Side-chain edits in a minibinder against the acetyltransferase Pat

The target was the acetyltransferase Pat from Comamonadaceae.

Target sequence: MQQPARPAVFIRRVRTEDAQTMQIFLLGLSVPSRRNRFHGGISGAPPKLVAYLVNADGIRHSAWVACIWGADGEEIIGEAGWFVVDTERGSAELALSVLDGWQGTGVASRLMTTLMAGARDAGLRHLYGDVLDANRRMLAFMRKHGLEPGFDEPPDRGVERVSCELT

Starting minibinder sequence: DDEDDFAFFLISLKYFLRLFFSQGASKEDIKELLALFFRSFGSKLSSDEEIDDLLDSFLERYNYSSFSSDFDVDELISFIYAFVRR

The two are predicted to dock like this:
Amino acid sequence: MQQPARPAVFIRRVRTEDAQTMQIFLLGLSVPSRRNRFHGGISGAPPKLVAYLVNADGIRHSAWVACIWGADGEEIIGEAGWFVVDTERGSAELALSVLDGWQGTGVASRLMTTLMAGARDAGLRHLYGDVLDANRRMLAFMRKHGLEPGFDEPPDRGVERVSCELT
Amino acid sequence: DDEDDFAFFLISLKYFLRLFFSQGASKEDIKELLALFFRSFGSKLSSDEEIDDLLDSFLERYNYSSFSSDFDVDELISFIYAFVRR
Repeated sequence: MQQPARPAVFIRRVRTEDAQTMQIFLLGLSVPSRRNRFHGGISGAPPKLVAYLVNADGIRHSAWVACIWGADGEEIIGEAGWFVVDTERGSAELALSVLDGWQGTGVASRLMTTLMAGARDAGLRHLYGDVLDANRRMLAFMRKHGLEPGFDEPPDRGVERVSCELT
Repeated sequence: DDEDDFAFFLISLKYFLRLFFSQGASKEDIKELLALFFRSFGSKLSSDEEIDDLLDSFLERYNYSSFSSDFDVDELISFIYAFVRR
């Protein structure tokens, strides 16, 4: 007996017209997954916050979505990106999330590889991410992709900052 | 408990402030962000007037004329922390 195949996943740059689809994705995250993505401070997906997440000029903010074709068109199942926090140093903060049902399927690795290539192409010198201490899976994932602690300033309490150099 | 929850609240707010400032957020956008956060946390600092007062006080104290990517987010967070715990 053959199990149903998962739909094919494709990755593309985010577009501002993704705001509604992005909002649906964010509301589809489990409470723990949303807490991990936003450090626990926001419930839901307010339109103003979504607008900033999809506003990617390719220079100060670049973002990508992992999508599948659903019954009603494209559905976002993961997102990732970076935004510049220090132009002189060439430093950007990254973040990513994947729907709980798609975790452990390689989507996050594809998103990370894509965002890191985009950061190098943009001439960035450093990438970092802030991860809740309790999120052991994300910390292990970051380490797998070369992000390690102790690169720069100490993090806030309860958060570990991991980083890498892009050269 | 209350201190841990407030600390995580500030970590999340700091992330969004960095995101907003990276894109040159207006004072109005920062007001909207703060209102969303303080309403979610149940803070008494949730009216538009109180948030305006906080932002005006910060800009005056640090001799800034507007918000931009040049802002030190950590300084704004420290100011908010002190203001809320008054």

However plausible they seem, the structures and binding effects described here were computed, and none was measured.

The first trial made the edit L19E in helix 1, and predicted binding was far weaker than for the starting design. The binder's Leu19 had rested against Tyr52, Leu53 and Phe83 of the target, whereas the glutamate variant could not be placed with confidence. Burying a carboxylate among these largely nonpolar side chains probably cost too much. The starting design remained the template, the best design so far and the basis for the next trial.

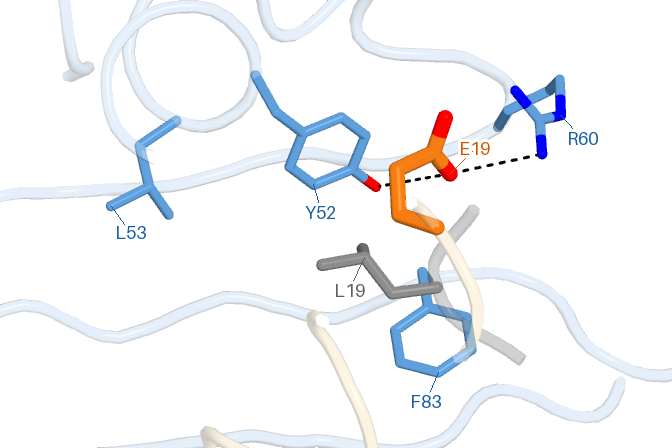
The L19E edit, with the old side chain in gray, the new one in orange and target residues Tyr52, Leu53, Arg60 and Phe83 in blue. Here and below, any dashes link polar atoms that lie close in one sampled model; some don't hold up in repeat predictions, and the text doesn't count them.

The edit Y81E, in helix 4, was superior by the score and gave a new template. Neither tyrosine nor glutamate made lasting contact with the target here, so the contacts did not explain the gain. An effect on the binder's own fold or overall charge was possible.

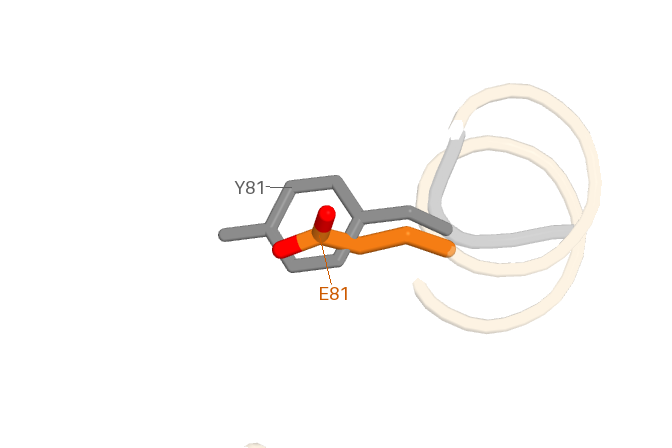
The Y81E edit, with no target residue near enough to be drawn.

With A7I in helix 1, the design was predicted to bind better, and this edit was also carried forward. Ala7 had only grazed the target's Arg157, but Ile7 packed against it, and the binder's Glu3 gained a salt bridge to the same arginine. The larger side chain probably reached the nonpolar stem of Arg157 more effectively than a methyl group could.

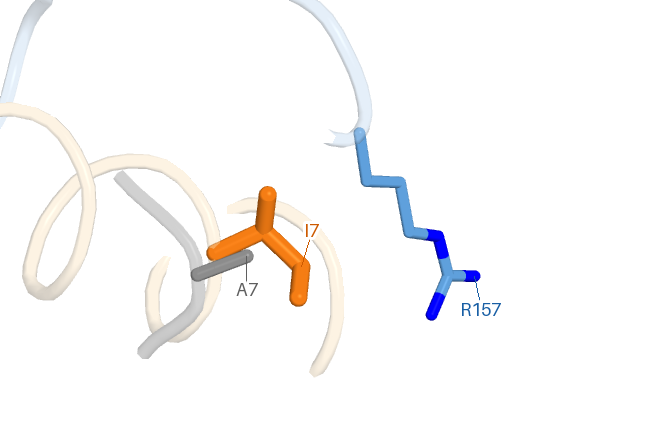
The A7I edit beside target Arg157.

In the fourth trial, F8D weakened predicted binding and was not kept. Phe8, in helix 1, had lain against the target's Arg35, Gly40 and Leu132. Aspartate still touched Gly40 and formed a salt bridge with Arg35, but lost Leu132, while the binder's Asp29 stopped packing against target Lys48. The new charge pair apparently did not make up for the nonpolar surface of the ring.

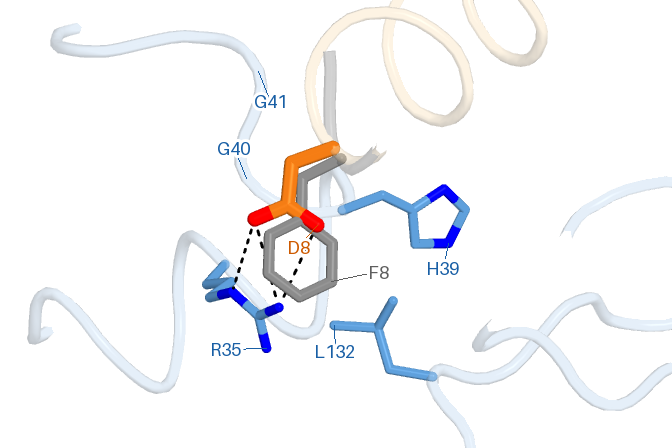
The F8D edit with target Arg35, His39, Gly40, Gly41 and Leu132.

The charge reversal E3K, near the start of helix 1, left predicted binding about the same, and the template was retained. The salt bridge from Glu3 to target Arg157 disappeared, and Lys3 found no stable partner. That bridge therefore seemed to contribute little, suggesting that the earlier gain from A7I owed more to the isoleucine itself.

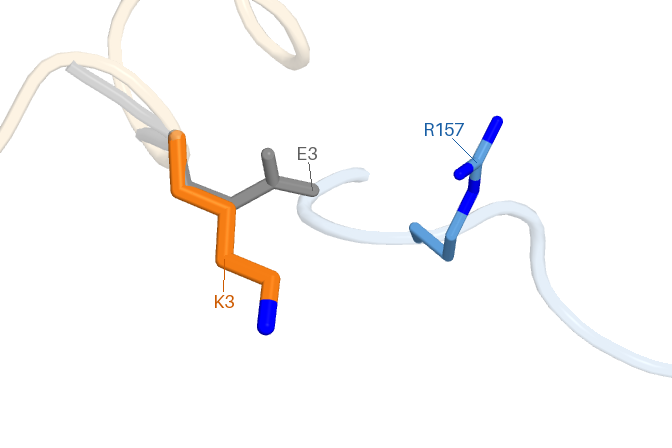
The E3K edit and target Arg157.

The sixth trial combined L19F, F20H and S22I in helix 1 and was far inferior by the score. In the template, Leu19 had contacted target Tyr52 and Phe83, and Phe20 had covered target Lys48, Leu49 and Tyr52. Ser22 had sat against target Phe83, with a backbone hydrogen bond to Arg60. No reliable binding arrangement emerged for the variant. Crowding at positions 19 and 22 or added polarity at 20 could have been responsible, but their effects could not be separated.

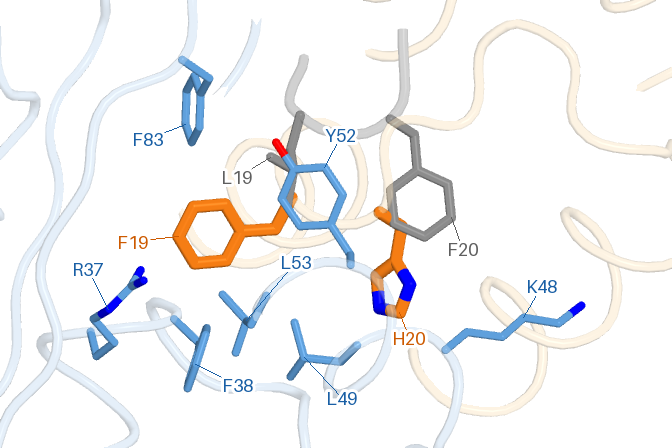
The L19F and F20H edits among target residues including Lys48, Leu49, Tyr52, Leu53 and Phe83.

A variant carrying S22V, A25F and S40M was predicted to bind much worse. Besides the Ser22 contacts just described, the template had Ala25, in the loop after helix 1, against target Tyr52, and Ser40, in helix 2, brushing target Gly41, Ile42 and Ser43. The variant's position on the target was uncertain. A phenyl ring may not have fitted where alanine had, although no single edit could be blamed.

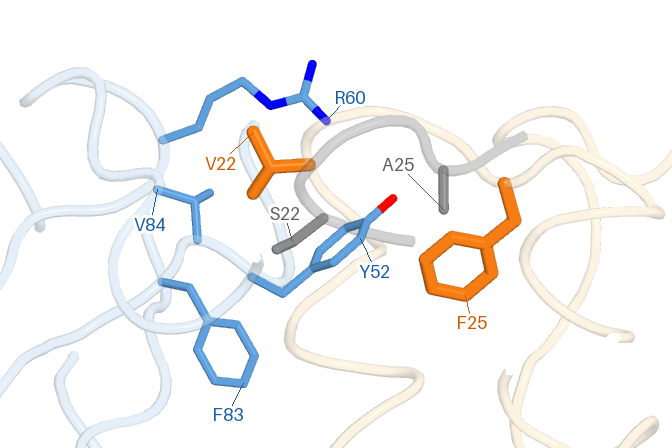
The S22V and A25F edits, laid onto the template's pose, with target Tyr52, Arg60, Phe83 and Val84.

Predicted binding was far weaker after the single edit F8M. Of the target residues that Phe8 had touched, methionine kept Leu132 and lost Arg35 and Gly40. New contacts from binder Gln23 to target Asn55 and from binder Leu36 to target Ile42 did not compensate. Together with F8D, this suggested that the site favored a broad, flat ring and that hydrophobicity alone was insufficient. Aspartate may have lost less because of its salt bridge.

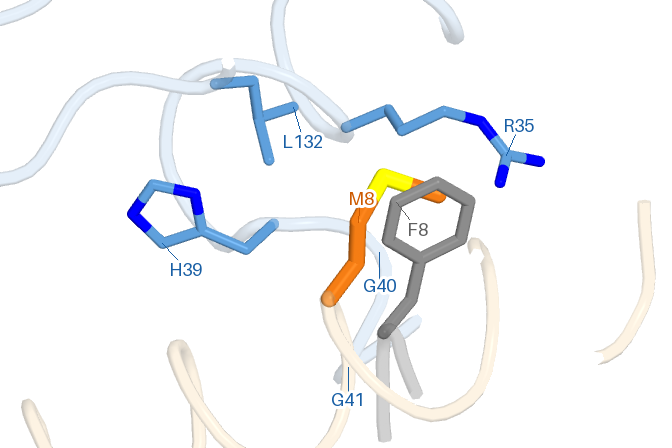
The F8M edit with target Arg35, His39, Gly40, Gly41 and Leu132.

The ninth trial introduced I11N, L19Y and D29N, and the result was greatly inferior by the score. Ile11, in helix 1, had packed against target His39 and Val159, and Leu19 against Tyr52 and Phe83. Asp29, in helix 2, had formed a salt bridge with target Lys48 and a hydrogen bond with Tyr52. The variant yielded no dependable model of the complex, plausibly because it made nonpolar positions more polar while also removing a complementary charge.

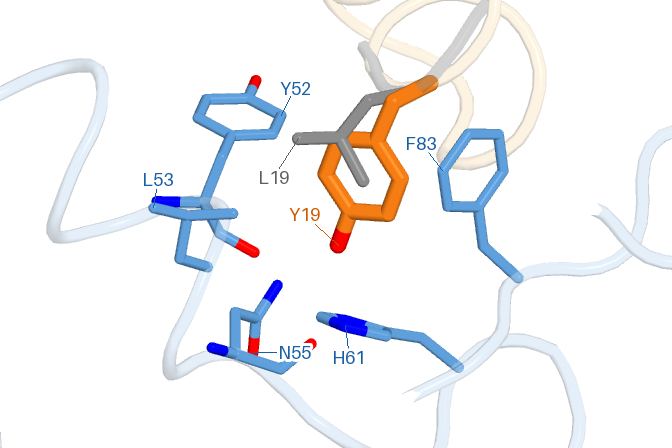
The L19Y edit, laid onto the template's pose, with target Tyr52, Leu53, Asn55, His61 and Phe83.

Together, F8Q, F16Y and R18H in helix 1 gave weaker predicted binding. Gln8 only skimmed target Phe38 and Leu132, and Tyr16 kept target Leu49 but exchanged Phe38 for Leu53. His18 touched target Phe83 and Val85, without the salt bridges that Arg18 had made to Glu93 and Asp130. The binder shifted, bringing its Asp4 and Ile7 onto target Leu132 and drawing its Ile11 off target His39. The loss may have reflected this rearrangement as much as any one edit.

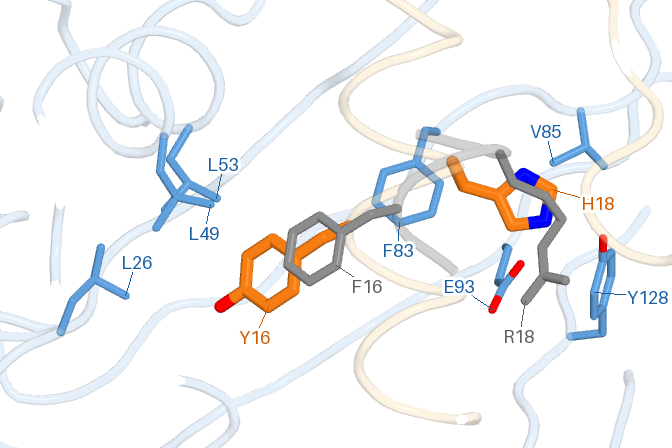
The R18H and F16Y edits with target residues including Leu49, Leu53, Phe83, Val85 and Glu93.

The combination of S40D and F41Y in helix 2 with K44P in the following loop was predicted to bind better, and all three edits entered the template. Where Ser40 had made only glancing contact, Asp40 packed against target Ile42 and formed hydrogen bonds with the backbone and side chain of Ser43. Binder positions 41 and 44 had no persistent target contact before or after. A carboxylate suits the hydrogen-bond donors of an exposed loop, so Asp40 offered a plausible explanation, but the trial did not isolate it.

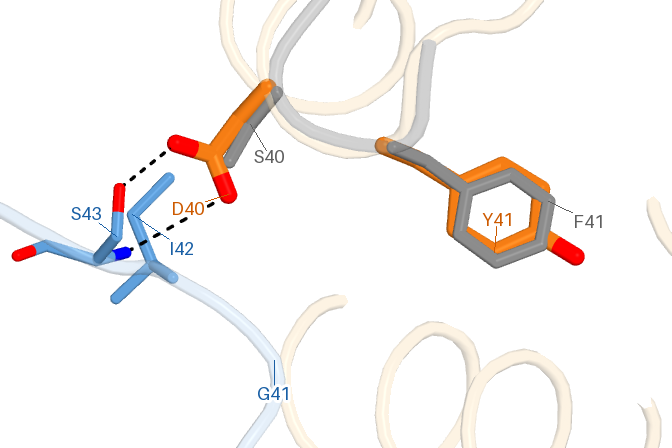
The S40D and F41Y edits with target Gly41, Ile42 and Ser43.

The twelfth trial repeated L19E on the updated template, and predicted binding was again far weaker. Leu19 had been seated against target Tyr52, Leu53 and Phe83, and with glutamate the binder once more lacked a credible placement. The gains made elsewhere apparently could not offset a charge in this hydrophobic patch.

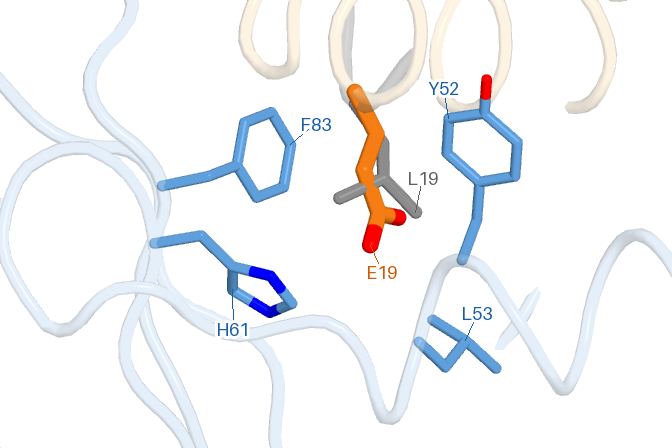
The L19E edit with target Tyr52, Leu53, His61 and Phe83.

A variant with Y15F, F16Y and L19F, all in helix 1, proved far inferior by the score. Phe15 preserved the packing against target His39, Phe83, Glu93 and Ala95 but lacked the tyrosine's hydrogen bond to Arg37. Tyr16 traded target Phe38 for Ile42, and Phe19 added target Leu49 and His61 to the leucine's partners. Meanwhile, the binder's Ser12 and Gln23 lost their hydrogen bonds to the target backbone at Phe38 and Tyr52, respectively. The larger side chains may have gained contact at the expense of nearby polar interactions.

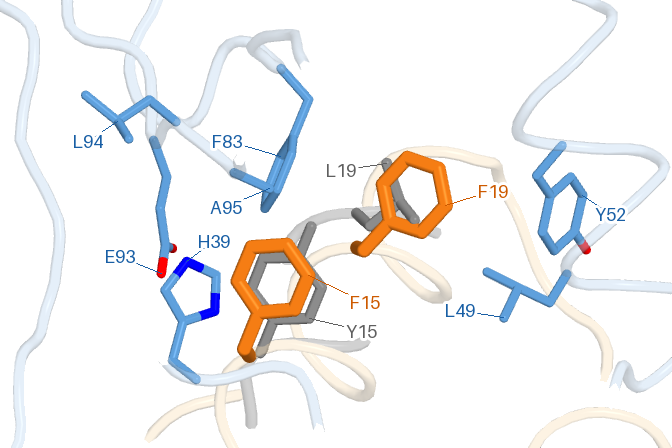
The Y15F and L19F edits with target residues including His39, Leu49, Tyr52, Phe83 and Glu93.

With I11R, Q23M and E32Q, the design was predicted to bind far worse. Arg11 kept the isoleucine's partners and also reached target Leu132, Gly158 and the backbone of Arg157. Met23, at the end of helix 1, stayed against target Tyr52, Asn55 and His61 but could not reproduce the glutamine's hydrogen bonds to them. In helix 2, Gln32 gave up the glutamate's salt bridge to target Lys48. Nearby packing changed too, with binder Leu19 leaving target Tyr52. The lost polar interactions were a likely cause, though none was tested alone.

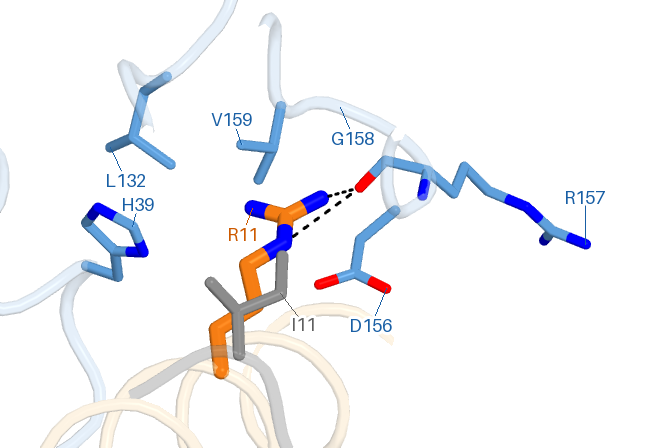
The I11R edit with target His39, Leu132, Asp156, Arg157, Gly158 and Val159.

The fifteenth trial, D40F, made predicted binding much weaker. The packing of Asp40 against target Ile42 and its hydrogen bonds to Ser43 were lost. Phe40 instead met target Leu26 and Phe38, and the binder moved. Since serine had been tolerated here without those hydrogen bonds, displacement by the bulky ring probably added to the cost of removing them.

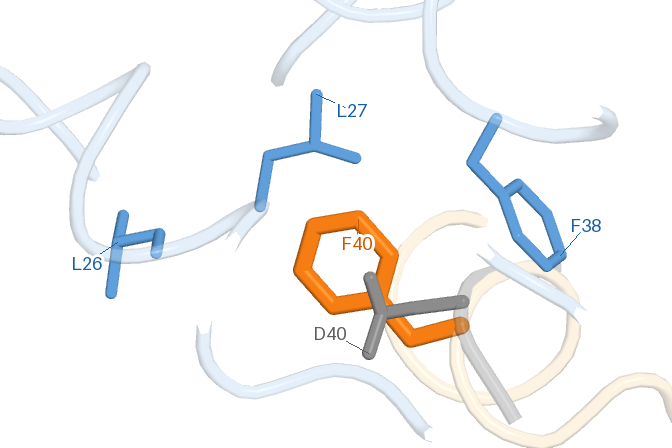
The D40F edit, with the old binder laid onto the new pose, beside target Leu26, Leu27 and Phe38.

The edits Y15R, Q23R and L36Q produced a design far inferior by the score. Tyr15 and Gln23 had each combined packing with hydrogen bonding, and Leu36, in helix 2, had leaned on target Pro46 and Leu49. The variant could not be positioned reliably, so its contacts were unknown. A positive charge near target Arg37, a poor fit at position 23 or an amide against nonpolar residues might each have contributed.

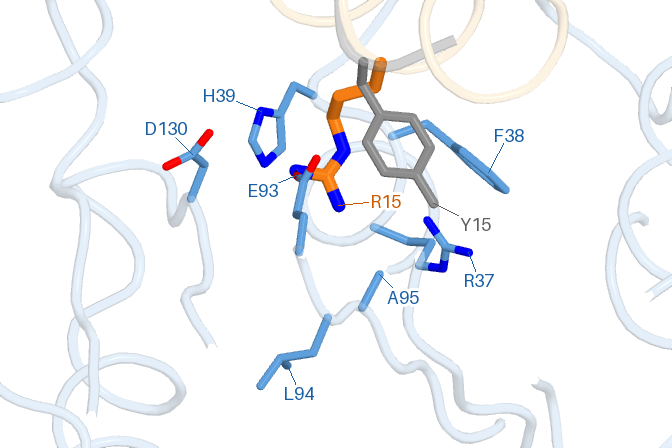
The Y15R edit with target residues including Arg37, Phe38, His39, Glu93 and Asp130.

The L19V variant was predicted to bind worse and was set aside. Valine still touched target Tyr52, Leu53 and Phe83, and added His61, but the binder shifted. Along helix 1, Ile7, Phe8 and Ile11 lost their packing against target Arg157, Leu132 and His39, respectively, while new contacts included a salt bridge from binder Asp5 to target Arg35. The shorter, beta-branched side chain may have reached its patch only by unseating other parts of the helix.

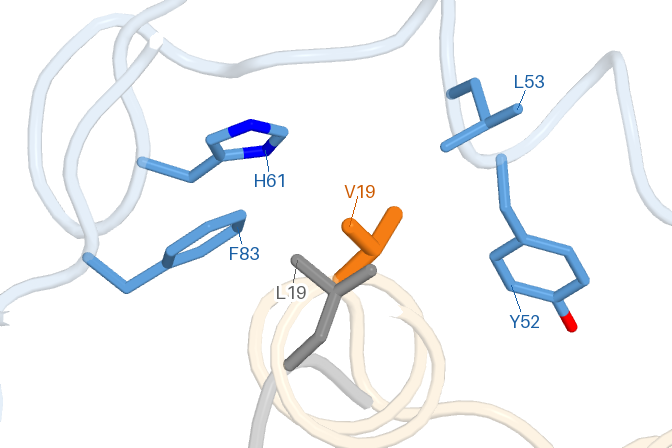
The L19V edit with target Tyr52, Leu53, His61 and Phe83.

The edit R18K was about level with the template by the score and was not adopted. Like arginine, lysine lay against target Phe83, paired with Glu93 and sat near the like-charged Arg161, but it lacked the salt bridge to Asp130. A long cationic side chain reaching Glu93 thus appeared sufficient.

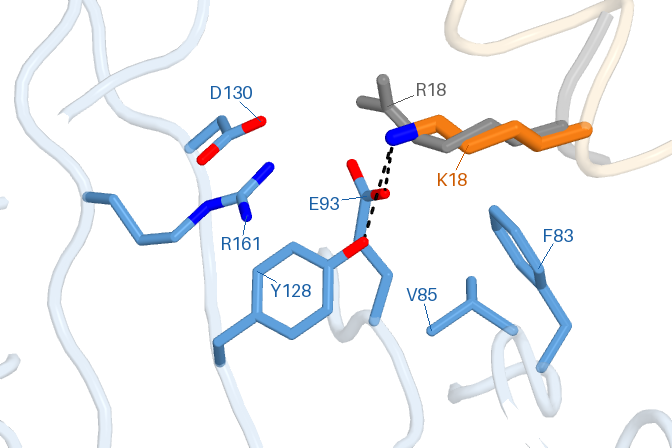
The R18K edit with target Phe83, Val85, Glu93, Tyr128, Asp130 and Arg161.

The best design overall was the template from the eleventh trial, carrying A7I, S40D, F41Y, K44P and Y81E. It was predicted to bind far better than the starting design, and its interface was modelled with confidence.

Final sequence: DDEDDFIFFLISLKYFLRLFFSQGASKEDIKELLALFFRDYGSPLSSDEEIDDLLDSFLERYNYSSFSSDFDVDELISFIEAFVRR

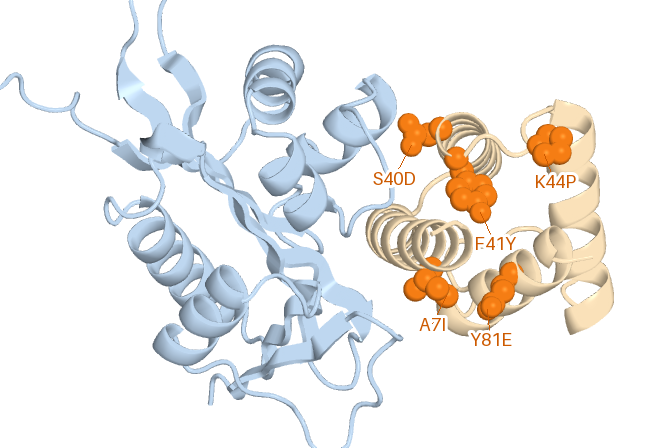
The whole final complex, with the target in pale blue, the binder in pale orange and the side chains that differ from the start as orange spheres.

Taken together, the predictions favored an interface carried by helix 1 and supported by helix 2. Single edits gave the clearest preferences: leucine at binder position 19 against target Tyr52, Leu53 and Phe83, phenylalanine at 8 against Gly40 and Leu132, and isoleucine at 7 against Arg157. At position 40, aspartate bonded to target Ser43 was much preferred to phenylalanine. Position 18 accepted either arginine or lysine opposite target Glu93, the charge at 3 mattered little, and glutamate at 81 helped without a lasting target contact.

Combined edits suggested, less firmly, keeping the binder's Tyr15 and Gln23 for their hydrogen bonds, nonpolar side chains at 11, 16, 20 and 36, small ones at 22 and 25, and acidic ones at 29 and 32 facing target Lys48. The predictions disfavored a negative charge or a shorter side chain at 19, loss of the ring at 8 and a bulky ring at 40, as well as every combination with an aromatic residue at 19. Additional contacts brought no predicted benefit when they came with a displaced binder or the loss of existing hydrogen bonds.